# Reading the interface between a minibinder and a bacterial cytotoxin

The target is a bacterial cytotoxin, and the surface covered here combines a strand edge near the start of its sequence with neighbouring helices bearing aromatic, basic and acidic side chains. A 91-residue minibinder lies across both.

Target sequence: MKIKAYRSFKKKYRKLPAAIQDKVDRQIEQLSKNFKHPSLHTKKIKGIDGIWEVRVDDFYRLTFEIVEDTVFLRVVGNHDDVLKNP

Starting binder: GFVNIWVRFIVDGKSYFGDFKVNDKEVILTDIEADDDDPEEVRQILLALAEKHRAELIAVAAAYPPGTKVYARVTPEGASVEYEEVDEDLQ

Predicted complex (target, then binder):
Amino acid sequence: MKIKAYRSFKKKYRKLPAAIQDKVDRQIEQLSKNFKHPSLHTKKIKGIDGIWEVRVDDFYRLTFEIVEDTVFLRVVGNHDDVLKNP
Amino acid sequence: GFVNIWVRFIVDGKSYFGDFKVNDKEVILTDIEADDDDPEEVRQILLALAEKHRAELIAVAAAYPPGTKVYARVTPEGASVEYEEVDEDLQ
């Protein structure tokens, strides 16, 4: 899978603690290899077609959409913020 | 033309972010992220790290057309591209 990101993803990523950035980088790599890997806990966001959520850790999530063979990273942040604006 | 590489250098568990313009000859530091740190100190660290990893950054740039924007992570073990930035924003 190719990985691309909207500018909004970079904006949120820059503000994350360094330890969370490490985890996000691992999840991006895993998405490129196997977006169905169990450790990702990938699931659809209820009420919004075509947008998926991946778990970064207990408190952080990232969202993406898939078009053909490409993942488009949307936003990343704490669970509550991500759910408000996925 | 240049490829735009946003680089996270990871050294001894610490991260340094810089924006670079890179082609087959040049690695040009264009912006830094120095939040709570001294900007000039961060700039000098980034310049030294970019010189140390010069060949790897040029190799990253060689994989993309000019004008492309990519995020790359660089560690002592090597460089990897994490994603390409698209020219679109969320709605």

All structures and binding outcomes below are computed, and none has been checked by experiment. Each step mutates the current lead, the best binder design so far, and is judged against it.

## 1. E84->V

What does E84->V do to the interaction with the target?

Result: Nothing notable; the predicted interaction holds. Binder E84, on the fifth strand, pairs its backbone with target I3 and A5. Valine keeps those hydrogen bonds but gives up packing against target K4, which appears dispensable. The starting design remains the lead.

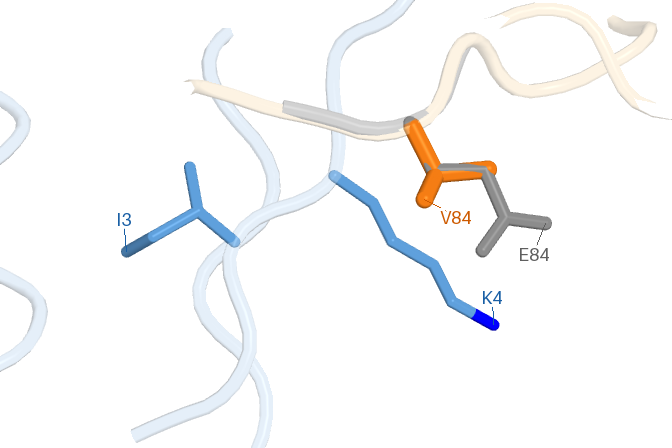
E84->V beside target I3 and K4, with the old side chain gray, the new one orange and target residues blue. The close-ups each come from a single predicted structure, whose polar contacts are dashed; the discussion ignores those that don't recur across predictions.

## 2. E82->I and E88->K

Is E82->I with E88->K an upgrade?

Result: Yes, a large predicted upgrade. Binder E82 holds a negative charge near target D25, whereas isoleucine rests against target I28 and E29, plausibly replacing repulsion with packing. In the binder's tail, K88 still touches target Y6 and adds a backbone hydrogen bond with R7. Neither mutation is tested alone here, and both carry forward.

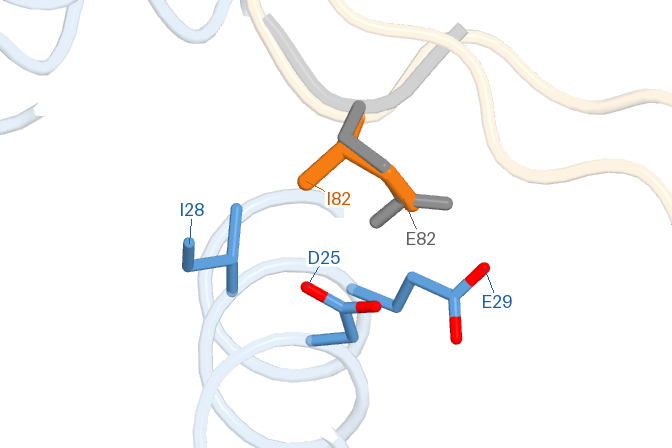
E82->I with target D25, I28 and E29.

## 3. F17->N

Does F17->N improve binding?

Result: No; modelled binding is neither better nor worse. Binder F17, on the second strand, lies against target Y13 and Q21, while asparagine only grazes Q21. New links from binder R8 to target Q21 and binder E85 to target K10 may compensate. The lead keeps F17.

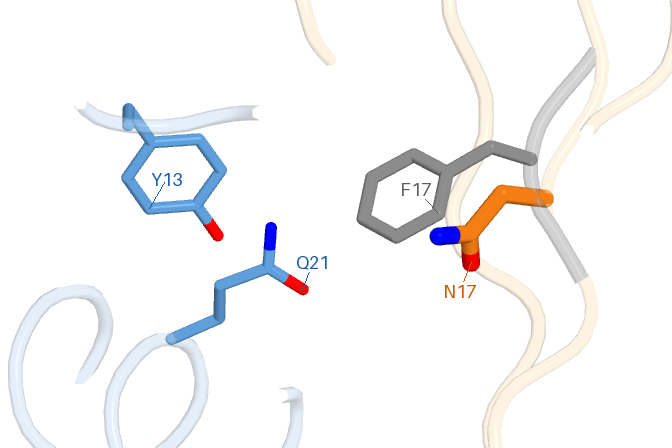
F17->N with target Y13 and Q21.

## 4. P65->L, E85->Q and K88->Q

Do P65->L, E85->Q and K88->Q make a poorer binder than the current lead?

Result: No, it is predicted to bind better. Binder position 85 exchanges contact with target R7 for packing against K10 and hydrogen bonds to the backbone of A5 and Y6, which may secure the strand pairing. Binder Q88 preserves the lysine's contacts, and loop position 65 has no lasting contact either way. The credit cannot be divided, and all three carry forward.

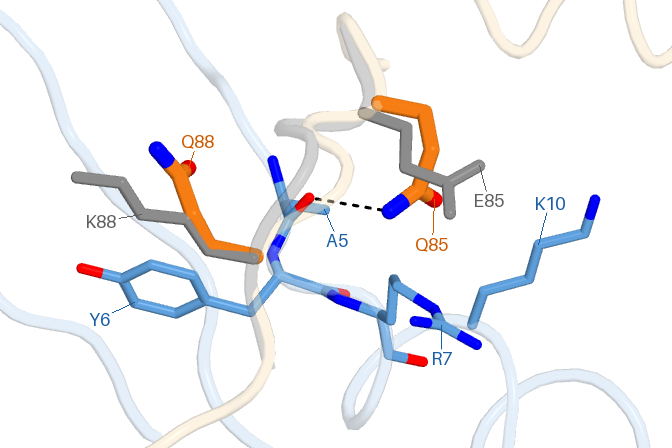
E85->Q and K88->Q with target A5, Y6, R7 and K10.

## 5. R8->M

Does R8->M help, hurt or make no difference?

Result: It hurts predicted binding. From the first strand, binder R8 forms salt bridges with target D22 and D25, hydrogen-bonds to the A18 backbone and leans on Q21. Methionine offers only packing against target Y13, probably a poor exchange beside an acidic patch. R8 stays.

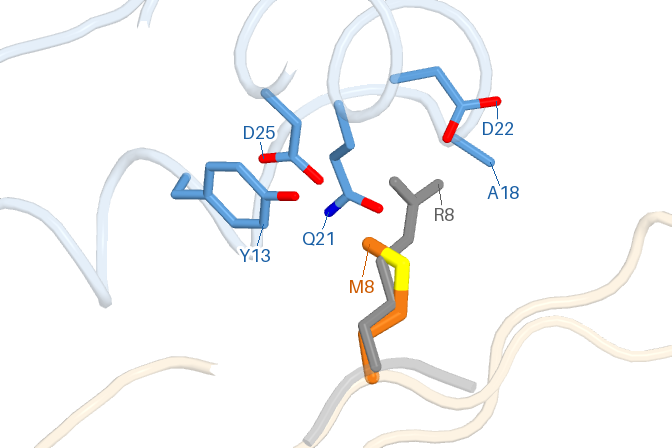
R8->M with target Y13, A18, Q21, D22 and D25.

## 6. D36->N

Is D36->N affinity-enhancing, affinity-reducing or affinity-neutral?

Result: Affinity-neutral, as modelled. Neither residue at this binder loop position engages the target steadily, so the charge probably matters little. The lead is unchanged.

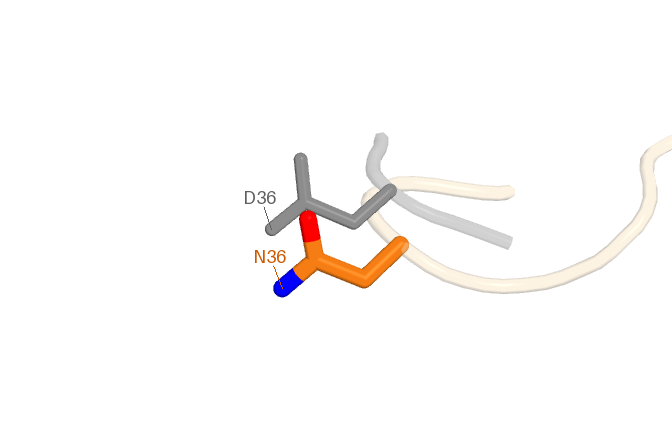
D36->N, with no target residue near enough to draw.

## 7. I82->R, Y83->F and L90->N

What do I82->R, Y83->F and L90->N do to the interaction?

Result: They greatly loosen the predicted interaction. Binder R82 gains a salt bridge with target E29 but leaves I28. Binder F83 retains the tyrosine's partners and adds target I28, while binder N90 hydrogen-bonds to target S8 and the R74 backbone. Elsewhere, hydrogen bonds from binder S80 to target E29 and binder Q85 to target A5 disappear. The new polar contacts may not repay the cost of shedding water, but no single cause is isolated. None is kept.

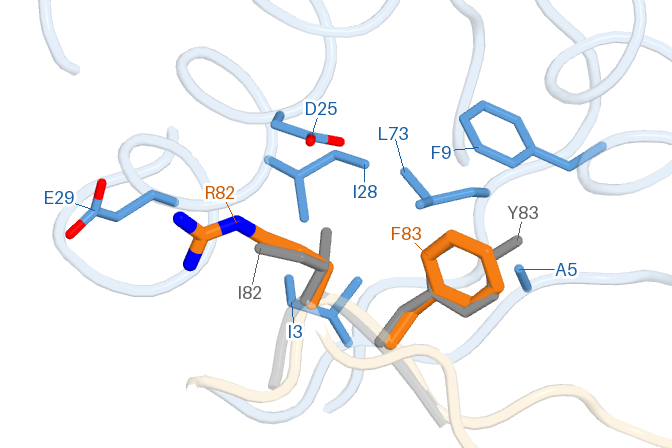
Y83->F and I82->R with target I3, A5, F9, D25, I28, E29 and L73.

## 8. Q88->W

Is Q88->W an upgrade?

Result: No, a predicted downgrade. Tryptophan keeps the packing against target Y6 and the backbone bond with R7, and binder D89 even gains contacts with target S8. The contacts do not explain the decline. Q88 stays.

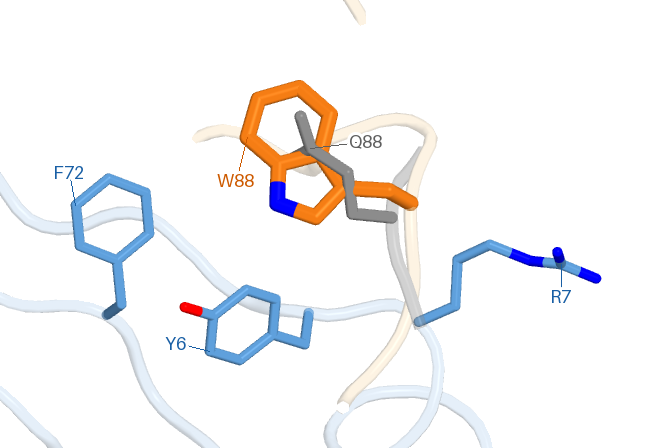
Q88->W with target Y6, R7 and F72.

## 9. F17->L, Y71->L and R73->N

Do F17->L, Y71->L and R73->N improve binding?

Result: No, a large regression is predicted. On the binder's fourth strand, L71 cannot make the tyrosine's hydrogen bonds to target Y13 and D25. Binder N73 offers a hydrogen bond to target D25 in place of salt bridges with D22 and D25, and binder L17 loses steady contact. Since position 17 tolerates asparagine, the polar losses at 71 and 73 are the likelier cause. All three are dropped.

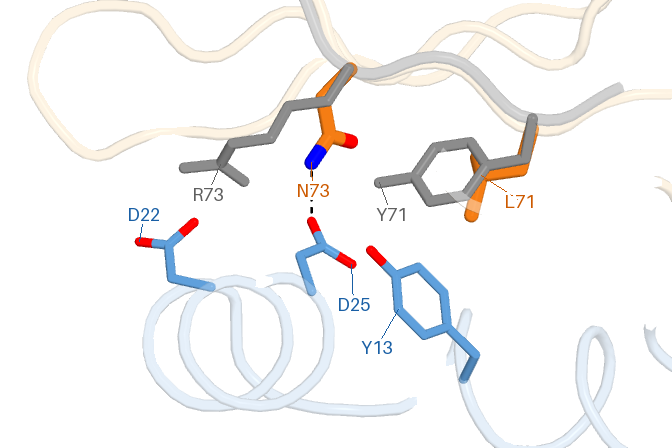
Y71->L and R73->N with target Y13, D22 and D25.

## 10. Y83->W, Q85->M and L90->P

Do Y83->W, Q85->M and L90->P make a poorer binder?

Result: No, an equivalent one by prediction. Binder W83 stays on the hydrophobic patch of target I3, A5, F9 and L73, leaving K4 but reaching K10, Y13 and I28. Binder M85 loses the glutamine's hydrogen bonds, and P90 no longer touches target S8. Gains and losses may cancel, and the lead stands.

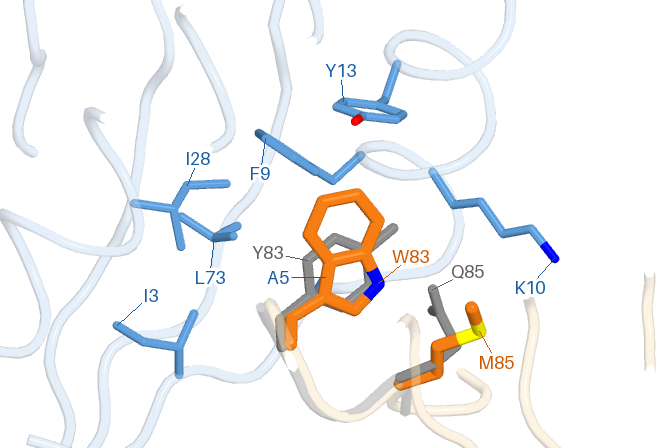
Y83->W and Q85->M with target I3, A5, F9, K10, Y13, I28 and L73.

## 11. R8->G and D19->M

Does R8->G with D19->M help, hurt or make no difference?

Result: The pair hurts modelled binding. Glycine gives up all the arginine's contacts, including the salt bridges with target D22 and D25. Binder position 19 only brushes target K10 before and after. Together with step 5, this points to the missing arginine. Neither mutation is kept.

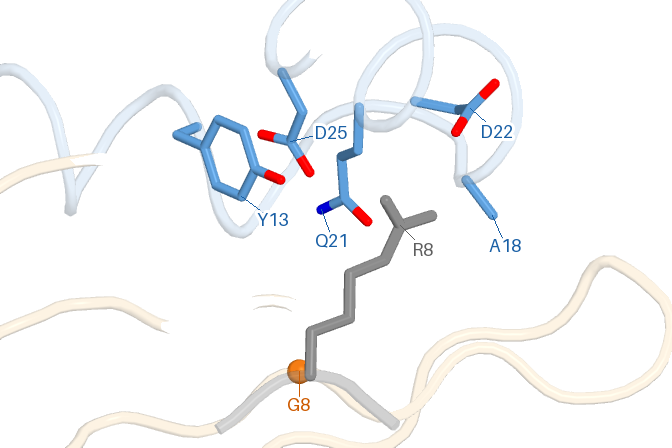
R8->G with target Y13, A18, Q21, D22 and D25.

## 12. Q88->E and L90->P

Do Q88->E and L90->P enhance affinity, reduce it or leave it alone?

Result: Computed affinity is about the same. Binder E88 retains target Y6 and the backbone bond with R7, which needs no particular side chain. Binder P90 loses target S8 but still meets Y6 and R74, apparently enough. The lead is unchanged.

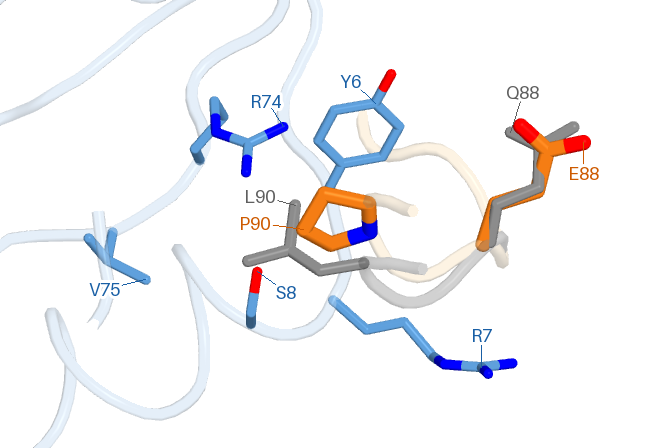
L90->P and Q88->E with target Y6, R7, S8, R74 and V75.

## 13. E33->Q, I82->D and Y83->D

What do E33->Q, I82->D and Y83->D do to the interaction?

Result: They are predicted to loosen it severely. The variant cannot be placed reliably on the target, so its contacts are unknown. In the lead, binder E33 pairs with target R14, binder I82 sits by target D25 and E29, and binder Y83 covers the hydrophobic patch. The mutations plausibly remove a salt bridge, introduce repulsion and put a charge on a nonpolar surface, respectively. None carries forward.

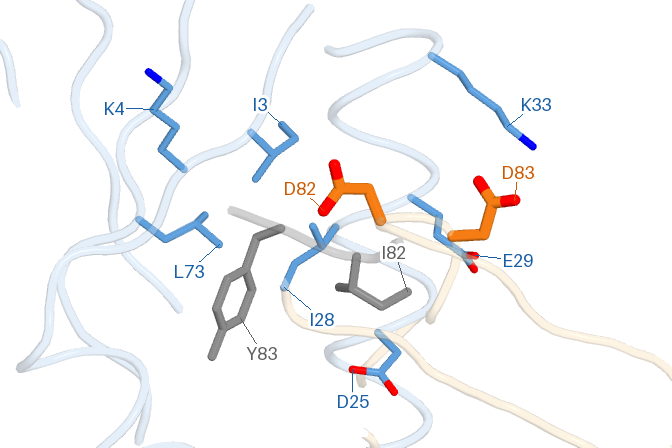
Y83->D and I82->D laid onto the earlier design's pose, near target I3, K4, D25, I28, E29 and L73.

## 14. I10->P

Is I10->P an upgrade?

Result: Yes, a predicted upgrade. Both residues at this first-strand position only skim target D22, so the effect is probably indirect. Binder R8 trades its hydrogen bond to target A18 for one to Y13, and binder R73 shifts a salt bridge from target D22 to E29. Binder S15 gains a hydrogen bond to target Q21, while binder S80 loses one to target E29. Proline's restricted backbone may adjust how the sheet sits. It joins the lead.

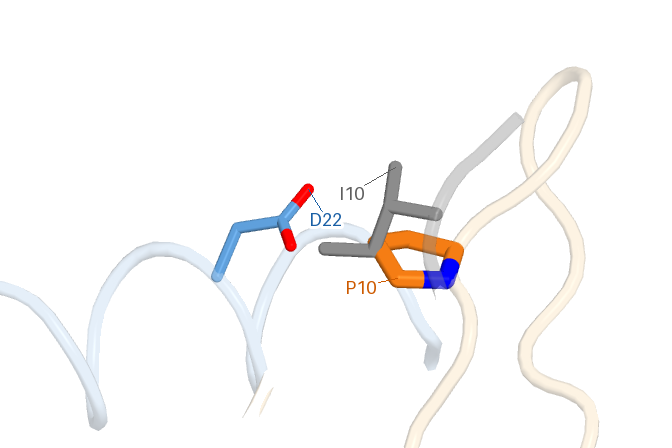
I10->P with target D22.

## 15. Q88->K

Does Q88->K improve binding?

Result: No; expected binding is much the same. Lysine meets target Y6 and the R7 backbone just as glutamine does, so charge seems unimportant here. This also suggests that E82->I drives the gain in step 2. Q88 stays.

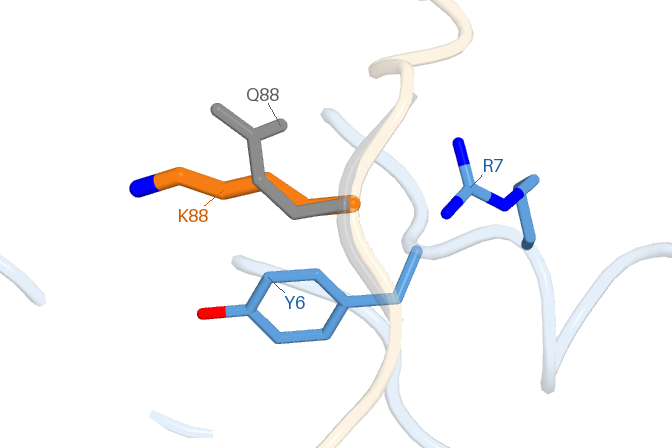
Q88->K with target Y6 and R7.

## 16. E33->D

Does E33->D make a poorer binder than the current lead?

Result: No, the two are predicted to be equivalent. The shorter acid keeps the salt bridge with target R14 but loses its packing there. Binder F17 and D35 pick up contacts with that arginine, and binder D19 pairs with target K10, perhaps making up the difference. E33 stays.

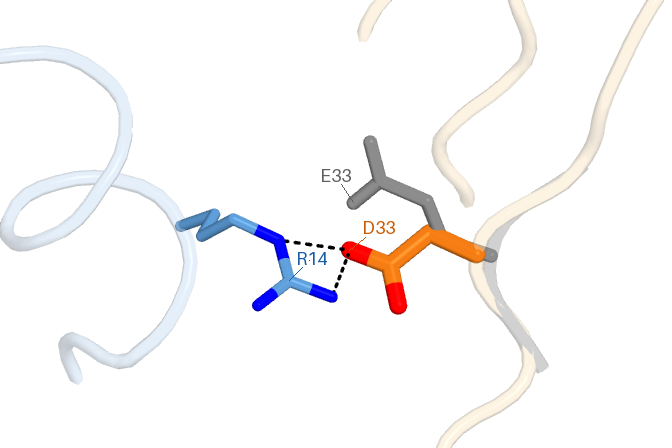
E33->D with target R14.

## 17. R73->W, E84->K and D89->R

Do R73->W, E84->K and D89->R help, hurt or make no difference?

Result: They hurt predicted binding. Binder W73 lies against target D22, D25 and R26 but forfeits the salt bridges with D25 and E29. Binder R89 loses the aspartate's salt bridge with target R7. Binder K84 keeps its backbone pairing, though neighbouring Q85 loses its hydrogen bonds. Poorer charge matching is a likely cause, with no mutation singled out. The lead stands.

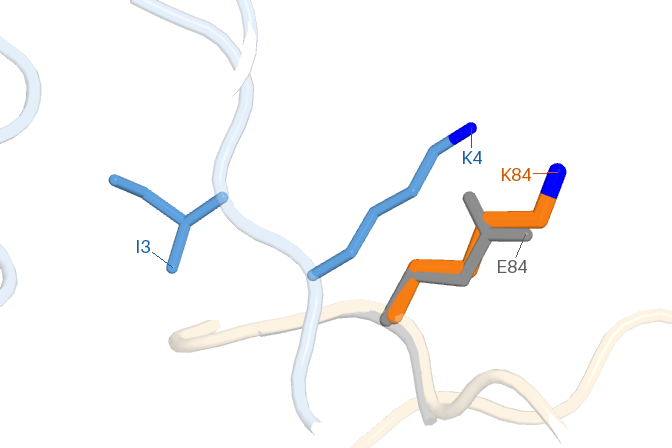
E84->K with target I3 and K4.

## 18. D35->S, Y83->K and V86->M

Is the combination of D35->S, Y83->K and V86->M affinity-enhancing, affinity-reducing or affinity-neutral?

Result: Strongly affinity-reducing, as modelled. Binder K83 abandons the hydrophobic patch and merely grazes target I28 and S32, while binder Q85 loses its bonds to the target backbone. Binder M86 adds packing but loses the valine's backbone bond with target A5. Loop position 35 has no steady contact either way. Losing the aromatic ring is the likeliest cause, though it is not isolated. None is kept.

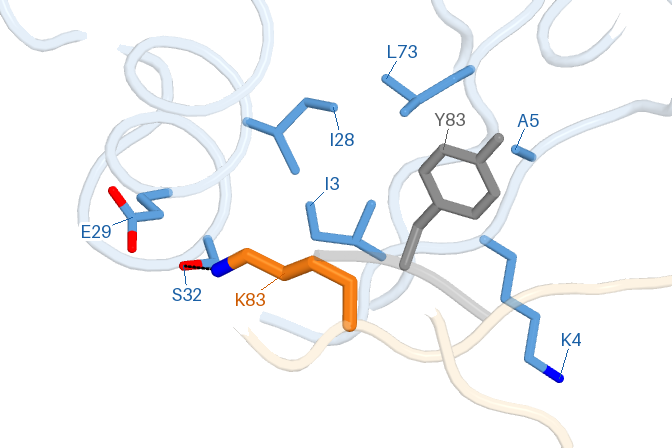
Y83->K with target I3, K4, A5, I28, E29, S32 and L73.

## What this target wants from a binder

The best design is the lead from step 14, predicted to bind far better than the start. It differs by I10->P, P65->L, E82->I, E85->Q and E88->Q.

Final binder: GFVNIWVRFPVDGKSYFGDFKVNDKEVILTDIEADDDDPEEVRQILLALAEKHRAELIAVAAAYLPGTKVYARVTPEGASVIYEQVDQDLQ

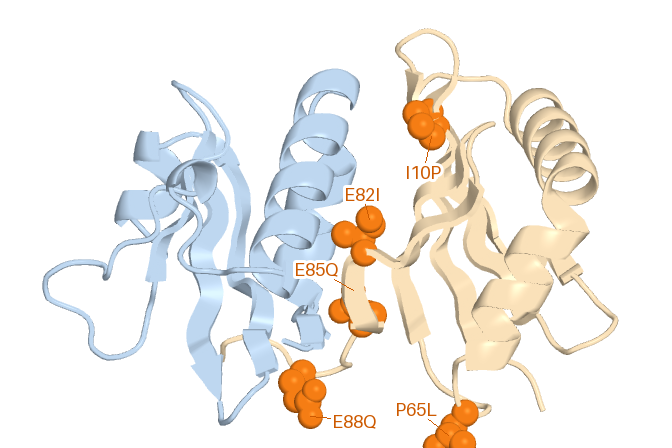
The whole final complex, with the target pale blue, the binder pale orange and side chains that differ from the start as orange spheres.

The predictions favor a binder strand that pairs with target I3 and A5 through the backbone of positions 84 and 86. Alongside, they favor an aromatic residue at 83 over target I3, A5, F9 and L73, and isoleucine at 82 against target I28. Glutamine at 85 adds hydrogen bonds, though its separate value is uncertain.

Across the helices, they favor matched polar partners: binder R8 and R73 for the acidic patch of target D22, D25 and E29, binder Y71 for target Y13 and D25, and either acid at binder 33 for target R14. Proline at binder 10 helps, apparently indirectly. In the tail, binder D89 complements target R7.

Binder positions 17, 36, 84 and 88 each tolerate some change. The predictions argue against removing R8 or placing tryptophan at 88. From combined mutations, they also warn against charges at 82 or 83 and against stripping the polar contacts of 71, 73 and 89.